The starting design is a 63-residue minibinder that lays its first helix across 6-carboxy-5,6,7,8-tetrahydropterin synthase from an Armatimonadota bacterium, with its second helix reaching in from the side. All structures and binding effects described here are computed, and none is measured.

Target sequence: MYEIAIEDTFDAAHCLRDYEGSCSNLHGHTYRVRAAFRFRSLADSGLAFDFKKAKDLLKSILDHLDHKYINELSEFSIQNPSAENIARHIFDRIKDQVEQVYSVSVWETPTSCATYFEED

Starting binder: NHHHMSEEERQRRIGITQTLYRVSQERLQRVRAAGSSPDAEREIAELEEKLRTLEAELAELQQ

A model of the two together, with the target as the first chain:
């Protein structure tokens, strides 16, 4: 089993709603994102996956979030844009393109991380 | 857009824009402090453009 991982960042603003749908604290972060992929075998080249293709895919997904107020994006109109929900959202967008995505990790601060993952 | 925007919505947009400006400015400061490289130069240019766009948006909202 091989794992490869890539990272990128985006900047965004969000506000976490209470159960009544209200929020009082607008926050901004530079989010760090790590996507990990798992493969049972290598291609004839000796590579599990092309890092440039993985990075281009991640960048295209993060561009949708970058410099946005995440709450007003349709995918976060009901669910809160927590690090957990952002991680799952990014995972799902990667999974649509690359079956082998294993996990997505999102840091709101250098020391705090939420990870969404799916086991085979 | 500004002709149809309520005062409450305008103030909310100002807050969002200021927040994004602060985050981008803080990241720019970190990238500059970390030293020079081709990747750092590209990131600096991208952040400077984002900051110019946010400044223009803020100026429009505050008229």
């Amino acid at each position: 089993m091989y794992e490869i991982a890539i990272e990128d960042t985006f900047d965004a603003a969000h506000c976490l709603r209470d159960y009544e749908g209200s929020c009082s604290n607008l926050h901004g972060h530079t989010y760090r994102v790590r996507a990990a992929f798992r493969f049972r075998s290598l291609a004839d080249s000796g590579l599990a996956f092309d890092f440039k293709k993985a990075k281009d895919l991640l960048k295209s997904i993060l561009d949708h979030l970058d410099h946005k107020y995440i709450n007003e994006l349709s995918e976060f109109s009901i669910q809160n844009p927590s690090a957990e929900n952002i991680a799952r959202h990014i995972f799902d967008r990667i999974k649509d393109q690359v079956e082998q995505v294993y996990s997505v990790s999102v840091w709101e601060t250098p020391t705090s991380c939420a990870t969404y993952f799916e086991e085979d | 857009n500004h002709h149809h925007m309520s005062e409450e919505e305008r103030q909310r947009r100002i807050g969002i824009t200021q927040t994004l400006y602060r985050v981008s400015q803080e990241r720019l400061q970190r990238v500059r402090a970390a030293g020079s490289s081709p990747d750092a130069e590209r990131e600096i240019a991208e952040l400077e453009e984002k900051l110019r766009t946010l400044e223009a948006e803020l100026a429009e909202l505050q008229q």

Along the binder's first helix, I16 rests against the target's L26 and Y69, T19 against L26, L20 against A12, A13 and H67, and V23 against D11, G28 and H29. Polar links surround this patch. The binder's R13 forms a salt bridge with the target's E72, S24 hydrogen-bonds to H67, R27 engages T9 and D11, and R30 hydrogen-bonds to T30. From the second helix, K50 pairs with the target's D66 and leans on H67.

Every mutation below is in the binder. Each candidate is built from, and compared with, the baseline, meaning the best design so far.

Q: Is predicted binding tighter or looser after S24H?

A: Looser. Serine at this first-helix position hydrogen-bonds to the target's H67. Histidine keeps that bond, adds one to the target's D11 and lies against both residues, while the binder's L20 gains the target's K68. These added contacts do not explain the decline. The starting design remains the baseline.

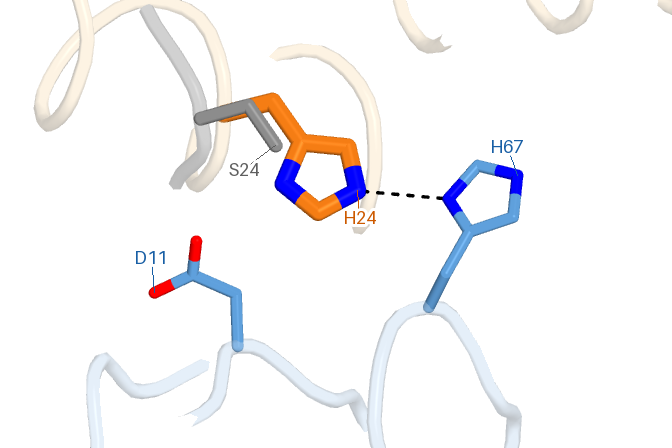
S24H beside the target's D11 and H67, with the old side chain gray, the new one orange and target residues blue. Each close-up shows one of several predicted models, with close polar atoms joined by dashes; a bond that most other predictions lack is treated as absent in the text.

Q: Does modelled binding survive S24H+I44A+L51I intact?

A: Yes, and it is predicted to improve. H24 again spans the target's D11 and H67, and the binder's T19 and L20 pick up the target's A13 and K68, respectively. Positions 44 and 51, in the second helix, have no lasting target contact before or after. Since S24H alone falls short, one or both of these mutations makes the difference, perhaps by adjusting how the helices fit together. All three are carried into the new baseline.

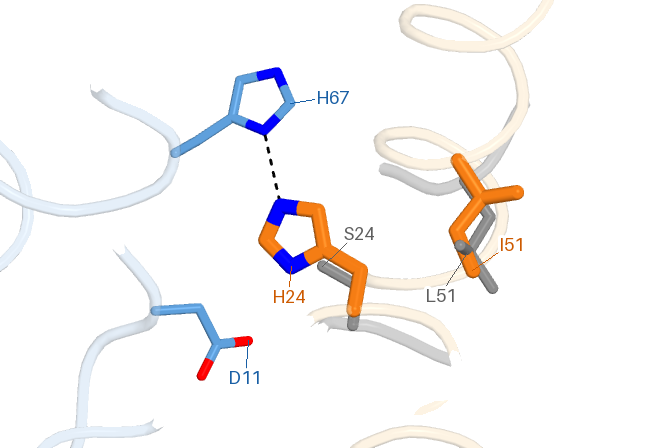
S24H and L51I, shown with the target's D11 and H67.

Q: After T19Y+K50Y+T53L, does predicted binding go down?

A: Yes, a long way, and the binder can no longer be placed reliably. In the baseline, T19 meets the target's A13 and L26, K50 pairs with D66, and T53 grazes H67. Crowding by larger side chains or loss of the lysine's charge could be responsible, but the mutations cannot be judged separately.

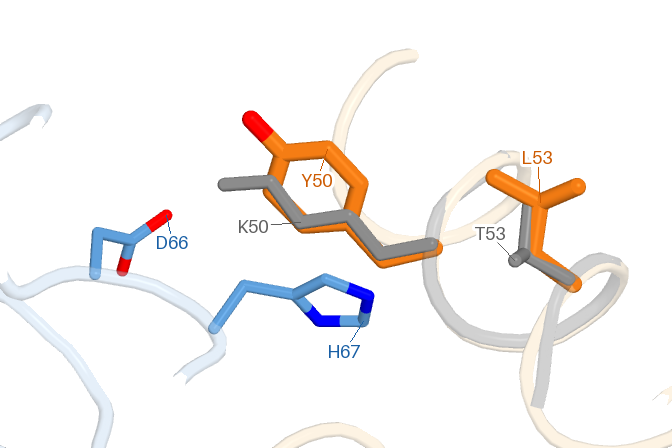
K50Y and T53L near the target's D66 and H67, overlaid on the baseline pose.

Q: Relative to the baseline, would V23S be expected to raise or lower binding?

A: Lower it sharply, by prediction, with no dependable binding geometry emerging. Valine sits in the middle of the binding face against the target's D11, G28 and H29. Serine is smaller and polar, so it probably cannot fill that space as a branched hydrocarbon does.

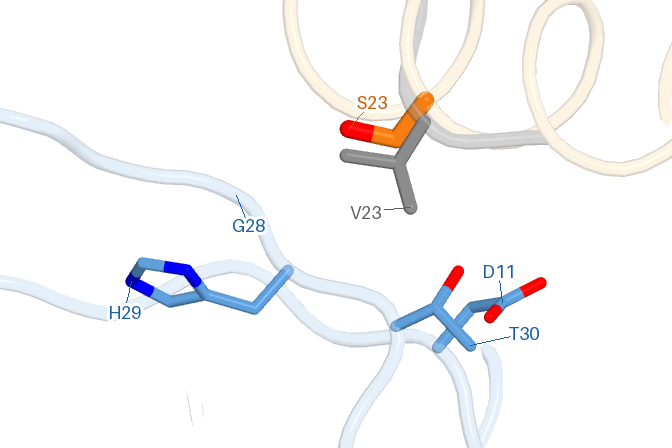
V23S superimposed on the baseline pose, with the target's D11, G28, H29 and T30.

Q: Does L47N make this a weaker binder in the model?

A: Yes, a much weaker one is predicted. Leucine and asparagine alike only brush the target's D11 from the second helix. However, the binder's H24 loses its hydrogen bond to D11, while T19 gains the target's H27. The leucine may support the binding face from behind, a job poorly suited to a polar amide.

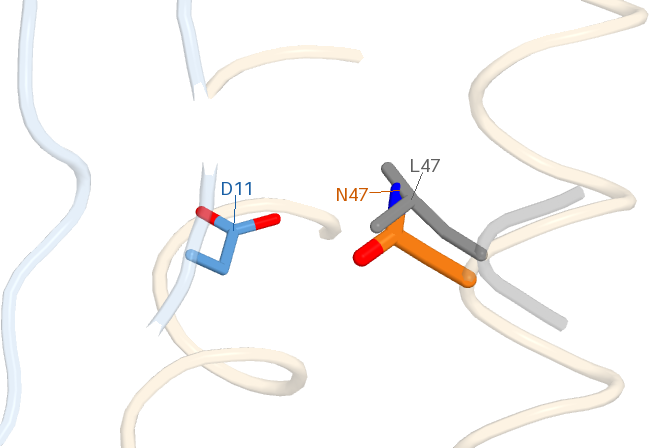
L47N and the target's D11.

Q: Should we expect tighter or looser binding after L20Q+V23S+H24N?

A: Far looser, by prediction, and the binder's position becomes uncertain. These mutations replace the leucine covering the target's A12, A13, H67 and K68, the valine over G28 and H29, and the histidine between D11 and H67. V23S is already very damaging alone, so this says little about the other two.

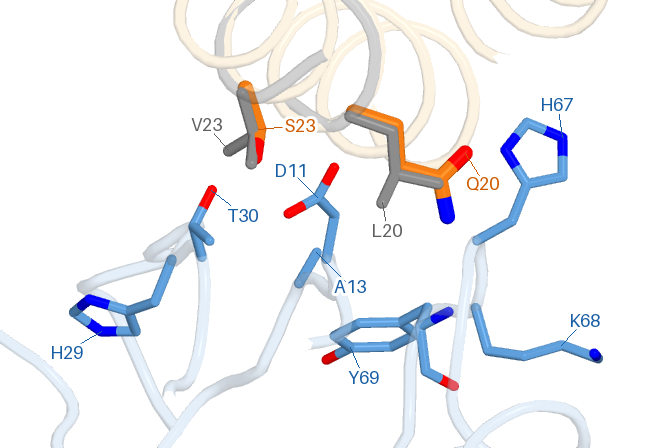
L20Q and V23S on the baseline pose, among target residues including D11, A13, H29 and H67.

Q: Does computed binding come through I16E+V23K+R27K intact?

A: No, it is predicted to weaken greatly, leaving no trustworthy arrangement to inspect. I16 normally rests on the target's Y69 and V23 on D11, G28 and H29, while R27 bonds to T9 and D11. Putting charges in place of two hydrophobic side chains is plausibly costly. R27K retains its charge, but its own effect is unknown.

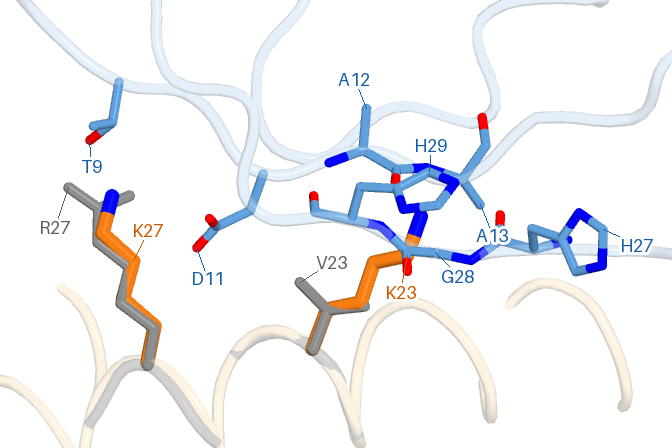
V23K and R27K overlaid on the baseline pose, near the target's T9, D11, G28 and H29.

Q: With K50E, does the predicted binding drop?

A: Yes, steeply, and the model settles on no clear placement. Lysine forms a salt bridge with the target's D66 and lies along H67. Glutamate would bring a negative charge toward that aspartate, likely turning attraction into repulsion.

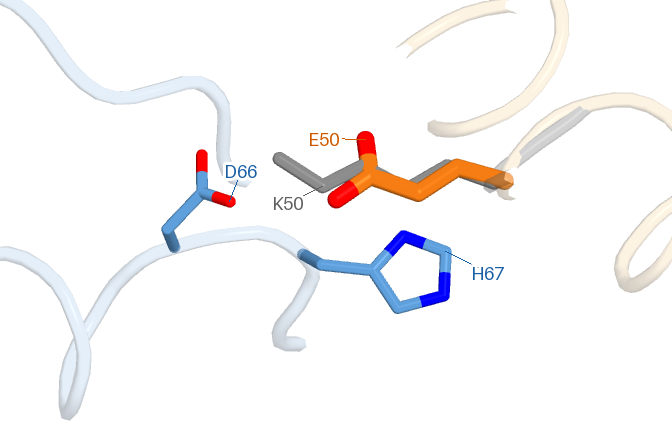
K50E beside the target's D66 and H67, placed on the baseline pose.

Q: Would V23N+H24S+R30S be expected to raise or lower binding against the baseline?

A: Lower it, and by a wide predicted margin. N23 stays against the target's G28 and H29 and hydrogen-bonds to the H29 backbone, but leaves D11. S24 bonds only to the target's H67, and S30 loses the arginine's link to T30. The binder's R27 also gives up its salt bridge with D11. This broad retreat from D11 may matter, though no single mutation can be blamed.

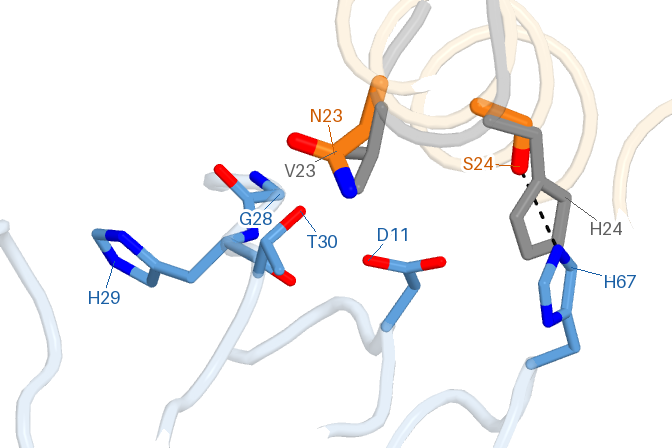
V23N and H24S with the target's D11, G28, H29, T30 and H67.

Q: Is R30W predicted to make this a weaker binder?

A: Yes, far weaker in the model, with no convincing docked position. Arginine hydrogen-bonds to the target's T30 at one end of the interface. A bulky, rigid tryptophan probably cannot reproduce the reach of that flexible, polar side chain.

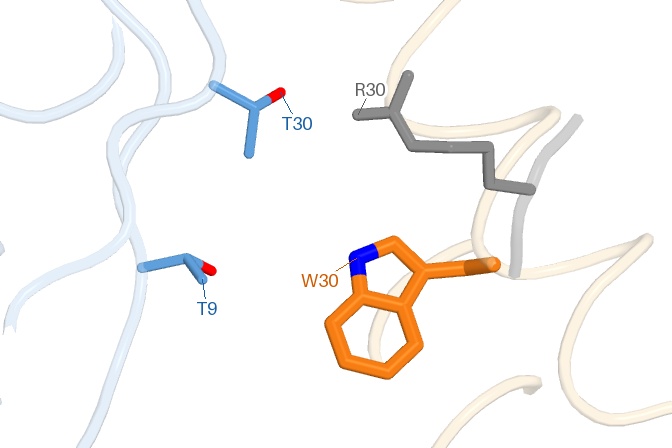
R30W near the target's T9 and T30, superimposed on the baseline pose.

Q: Tighter or looser modelled binding after L20W+V23N+K50T?

A: Much looser, and where the binder would sit is unclear. Tryptophan may crowd the leucine's place beside the target's A12, A13 and H67. Asparagine makes the contact over G28 and H29 polar, and threonine cannot form the salt bridge with D66. Any of these could contribute.

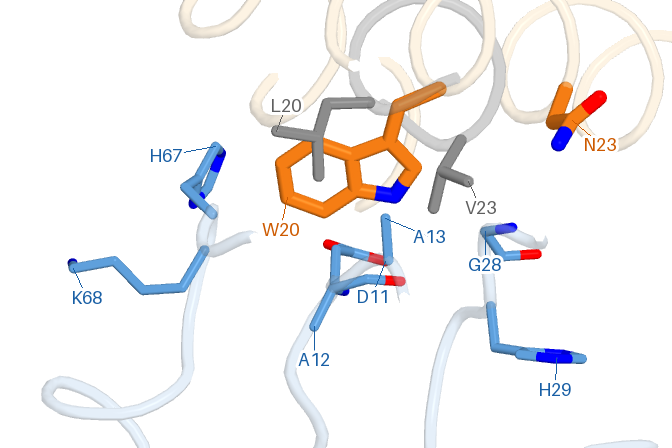
L20W and V23N among the target's A12, A13, G28, H29 and H67.

Q: Does predicted binding survive H24L intact?

A: No, it weakens. Leucine still touches the target's D11 but cannot make histidine's hydrogen bonds to D11 and H67. The binder's L20 also slips from the target's H67 and K68, and T19 from A13. A side chain able to bond with H67, as both serine and histidine do, seems to suit this spot.

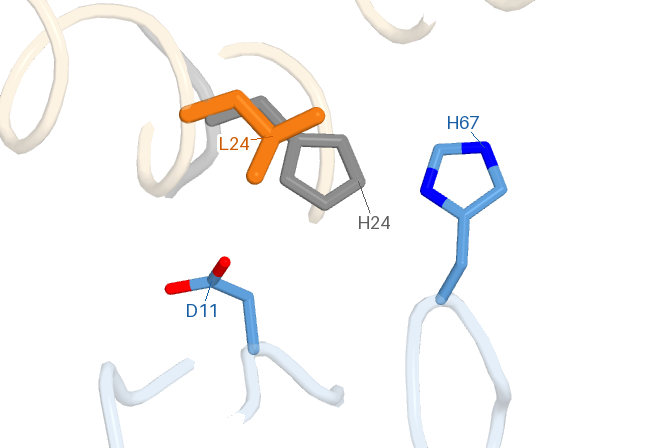
H24L with the target's D11 and H67.

Q: After R22D, is binding expected to go down?

A: Yes, it goes down in the prediction. This first-helix arginine only skims the target's G28, and aspartate makes no lasting contact, while the binder's T19 gains the target's H27. Such small shifts explain little. The reversed charge or aspartate's poor helix-forming tendency may be involved.

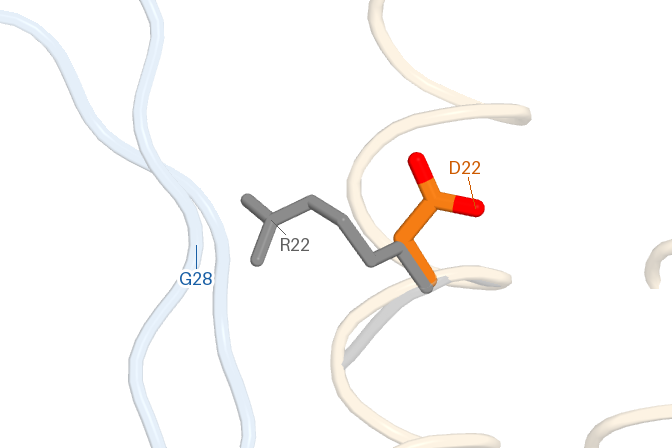
R22D and the target's G28.

Q: Compared with the baseline, is R30H predicted to raise or lower binding?

A: Lower it, according to the prediction. The shorter histidine loses the hydrogen bond to the target's T30. Other links loosen too: the binder's R27 loses its bond to the target's T9, H24 its bond to D11, and L20 its contact with H67. As with tryptophan, a ring appears to be a poor substitute for arginine's reach here.

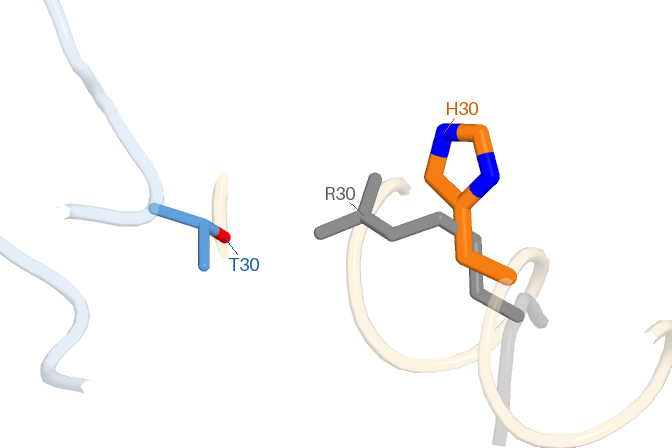
R30H and the target's T30.

Q: Does T19I+L20K+H24Q make a weaker binder, as computed?

A: Yes, the predicted loss is large, and the binder docks differently. I19 now meets the target's A12, A13, H67 and Y69, roughly where L20 used to sit. K20 and Q24 leave H67 and lie against the target's L26. The shift suggests that the patch around A12 and A13 prefers a hydrophobic occupant, although the mutations are not tested separately.

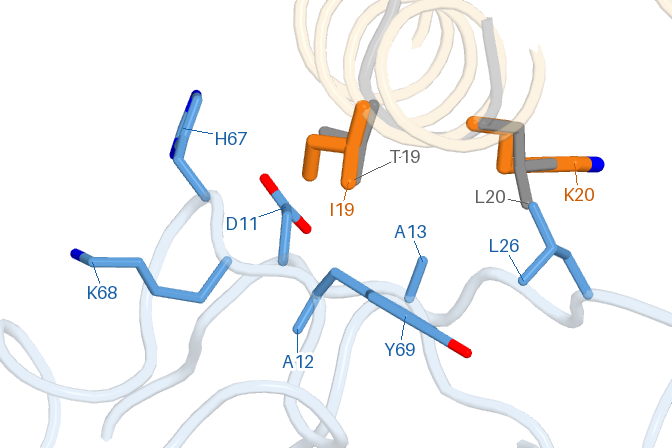
T19I and L20K near the target's A12, A13, L26, H67 and Y69, with the baseline binder overlaid on the new pose.

Q: Does the model give tighter or looser binding after I16V?

A: Far looser, with no reliable placement of the binder. In the baseline, isoleucine rests against the target's Y69. Valine is just one carbon smaller, so the size of the effect is hard to explain, but that extra reach toward the aromatic ring may matter.

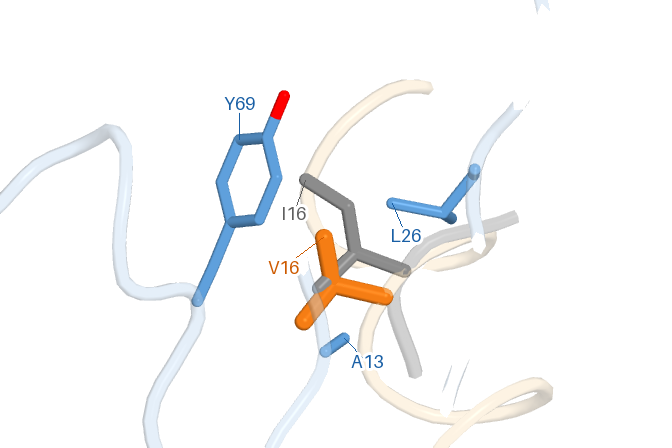
I16V beside the target's A13, L26 and Y69.

Q: Is binding expected to stay intact through H24E+K50P+T53V?

A: No, it is expected to weaken severely. E24 loses histidine's hydrogen bonds and puts a negative charge close to the target's D11. P50 still touches the target's H67 but gives up the salt bridge with D66, and proline may distort the second helix. V53 loses a faint contact with H67, and the binder's L54 leaves that residue too. The harm cannot be divided among the mutations.

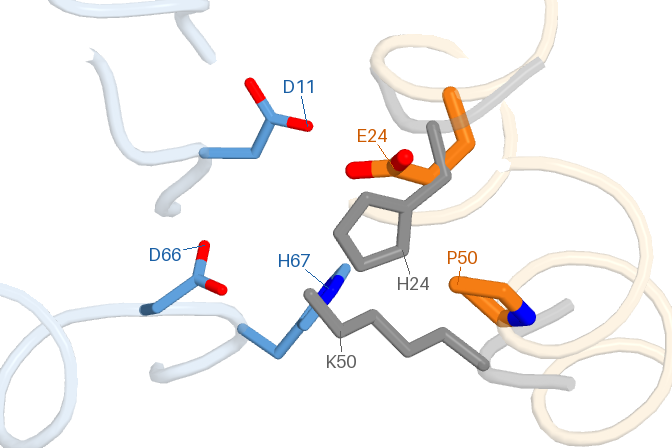
H24E and K50P with the target's D11, D66 and H67.

Q: After R27H, does predicted binding go down?

A: No, it goes up instead. Arginine hydrogen-bonds to the target's T9 and forms a salt bridge with D11. Histidine gives up both, but stays against D11 and hydrogen-bonds to it, while the binder's T19 loses the target's A13. The contacts alone do not account for the gain, though a compact ring may pay less to be held still than a long arginine. R27H is carried forward.

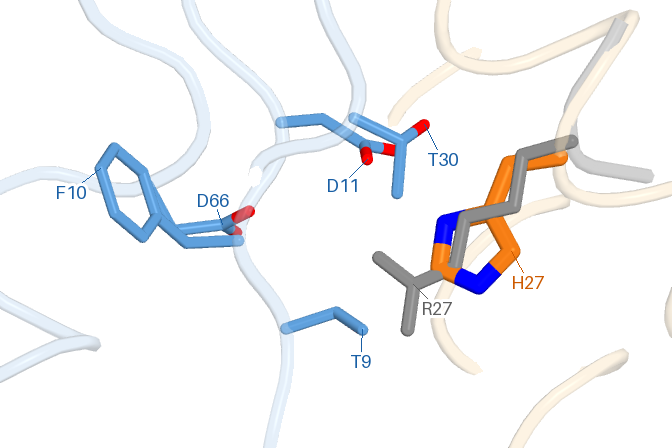
R27H with the target's T9, F10, D11, T30 and D66.

The best design overall is this last candidate, which differs from the start by S24H+R27H+I44A+L51I. It is predicted to bind far better than the starting design, and its interface is modelled with confidence.

Final binder: NHHHMSEEERQRRIGITQTLYRVHQEHLQRVRAAGSSPDAEREAAELEEKIRTLEAELAELQQ

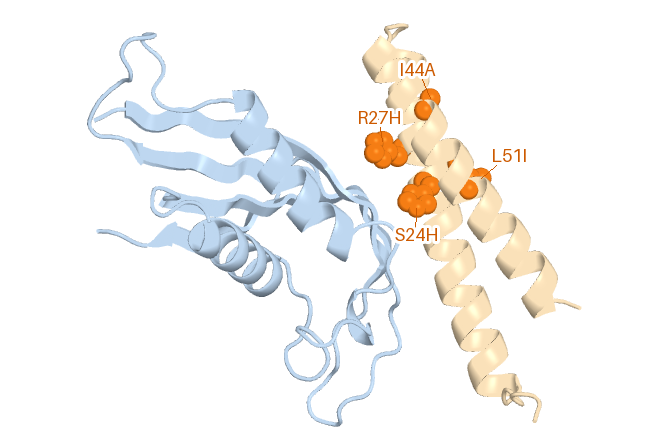
The final complex, with the target pale blue, the binder pale orange and the side chains that differ from the start shown as orange spheres.

For this target, the predictions favor a hydrophobic stripe along the first helix: I16 against the target's L26 and Y69, L20 over A12, A13, H67 and K68, and V23 against D11, G28 and H29. Single mutations support isoleucine over valine at 16 and valine over serine at 23. The case for leucine at 20 rests on its contacts and on combined mutations.

Beside that stripe, they favor hydrogen-bonding partners for the target's D11 and H67. Histidine serves at binder positions 24 and 27, although H24 appears in an improved design only alongside A44 and I51. Long, positive side chains suit the edges, with R30 reaching the target's T30 and K50 pairing with D66. In the final model, the binder's R12 also pairs with the target's E72, and L54 rests on H67.

The predictions discourage shrinking the hydrophobic stripe or making it polar, placing acids near the target's D11 or D66, and using leucine at binder position 24 or tryptophan or histidine at 30. They also favor keeping the binder's L47 and R22, even though neither makes more than a glancing contact with the target.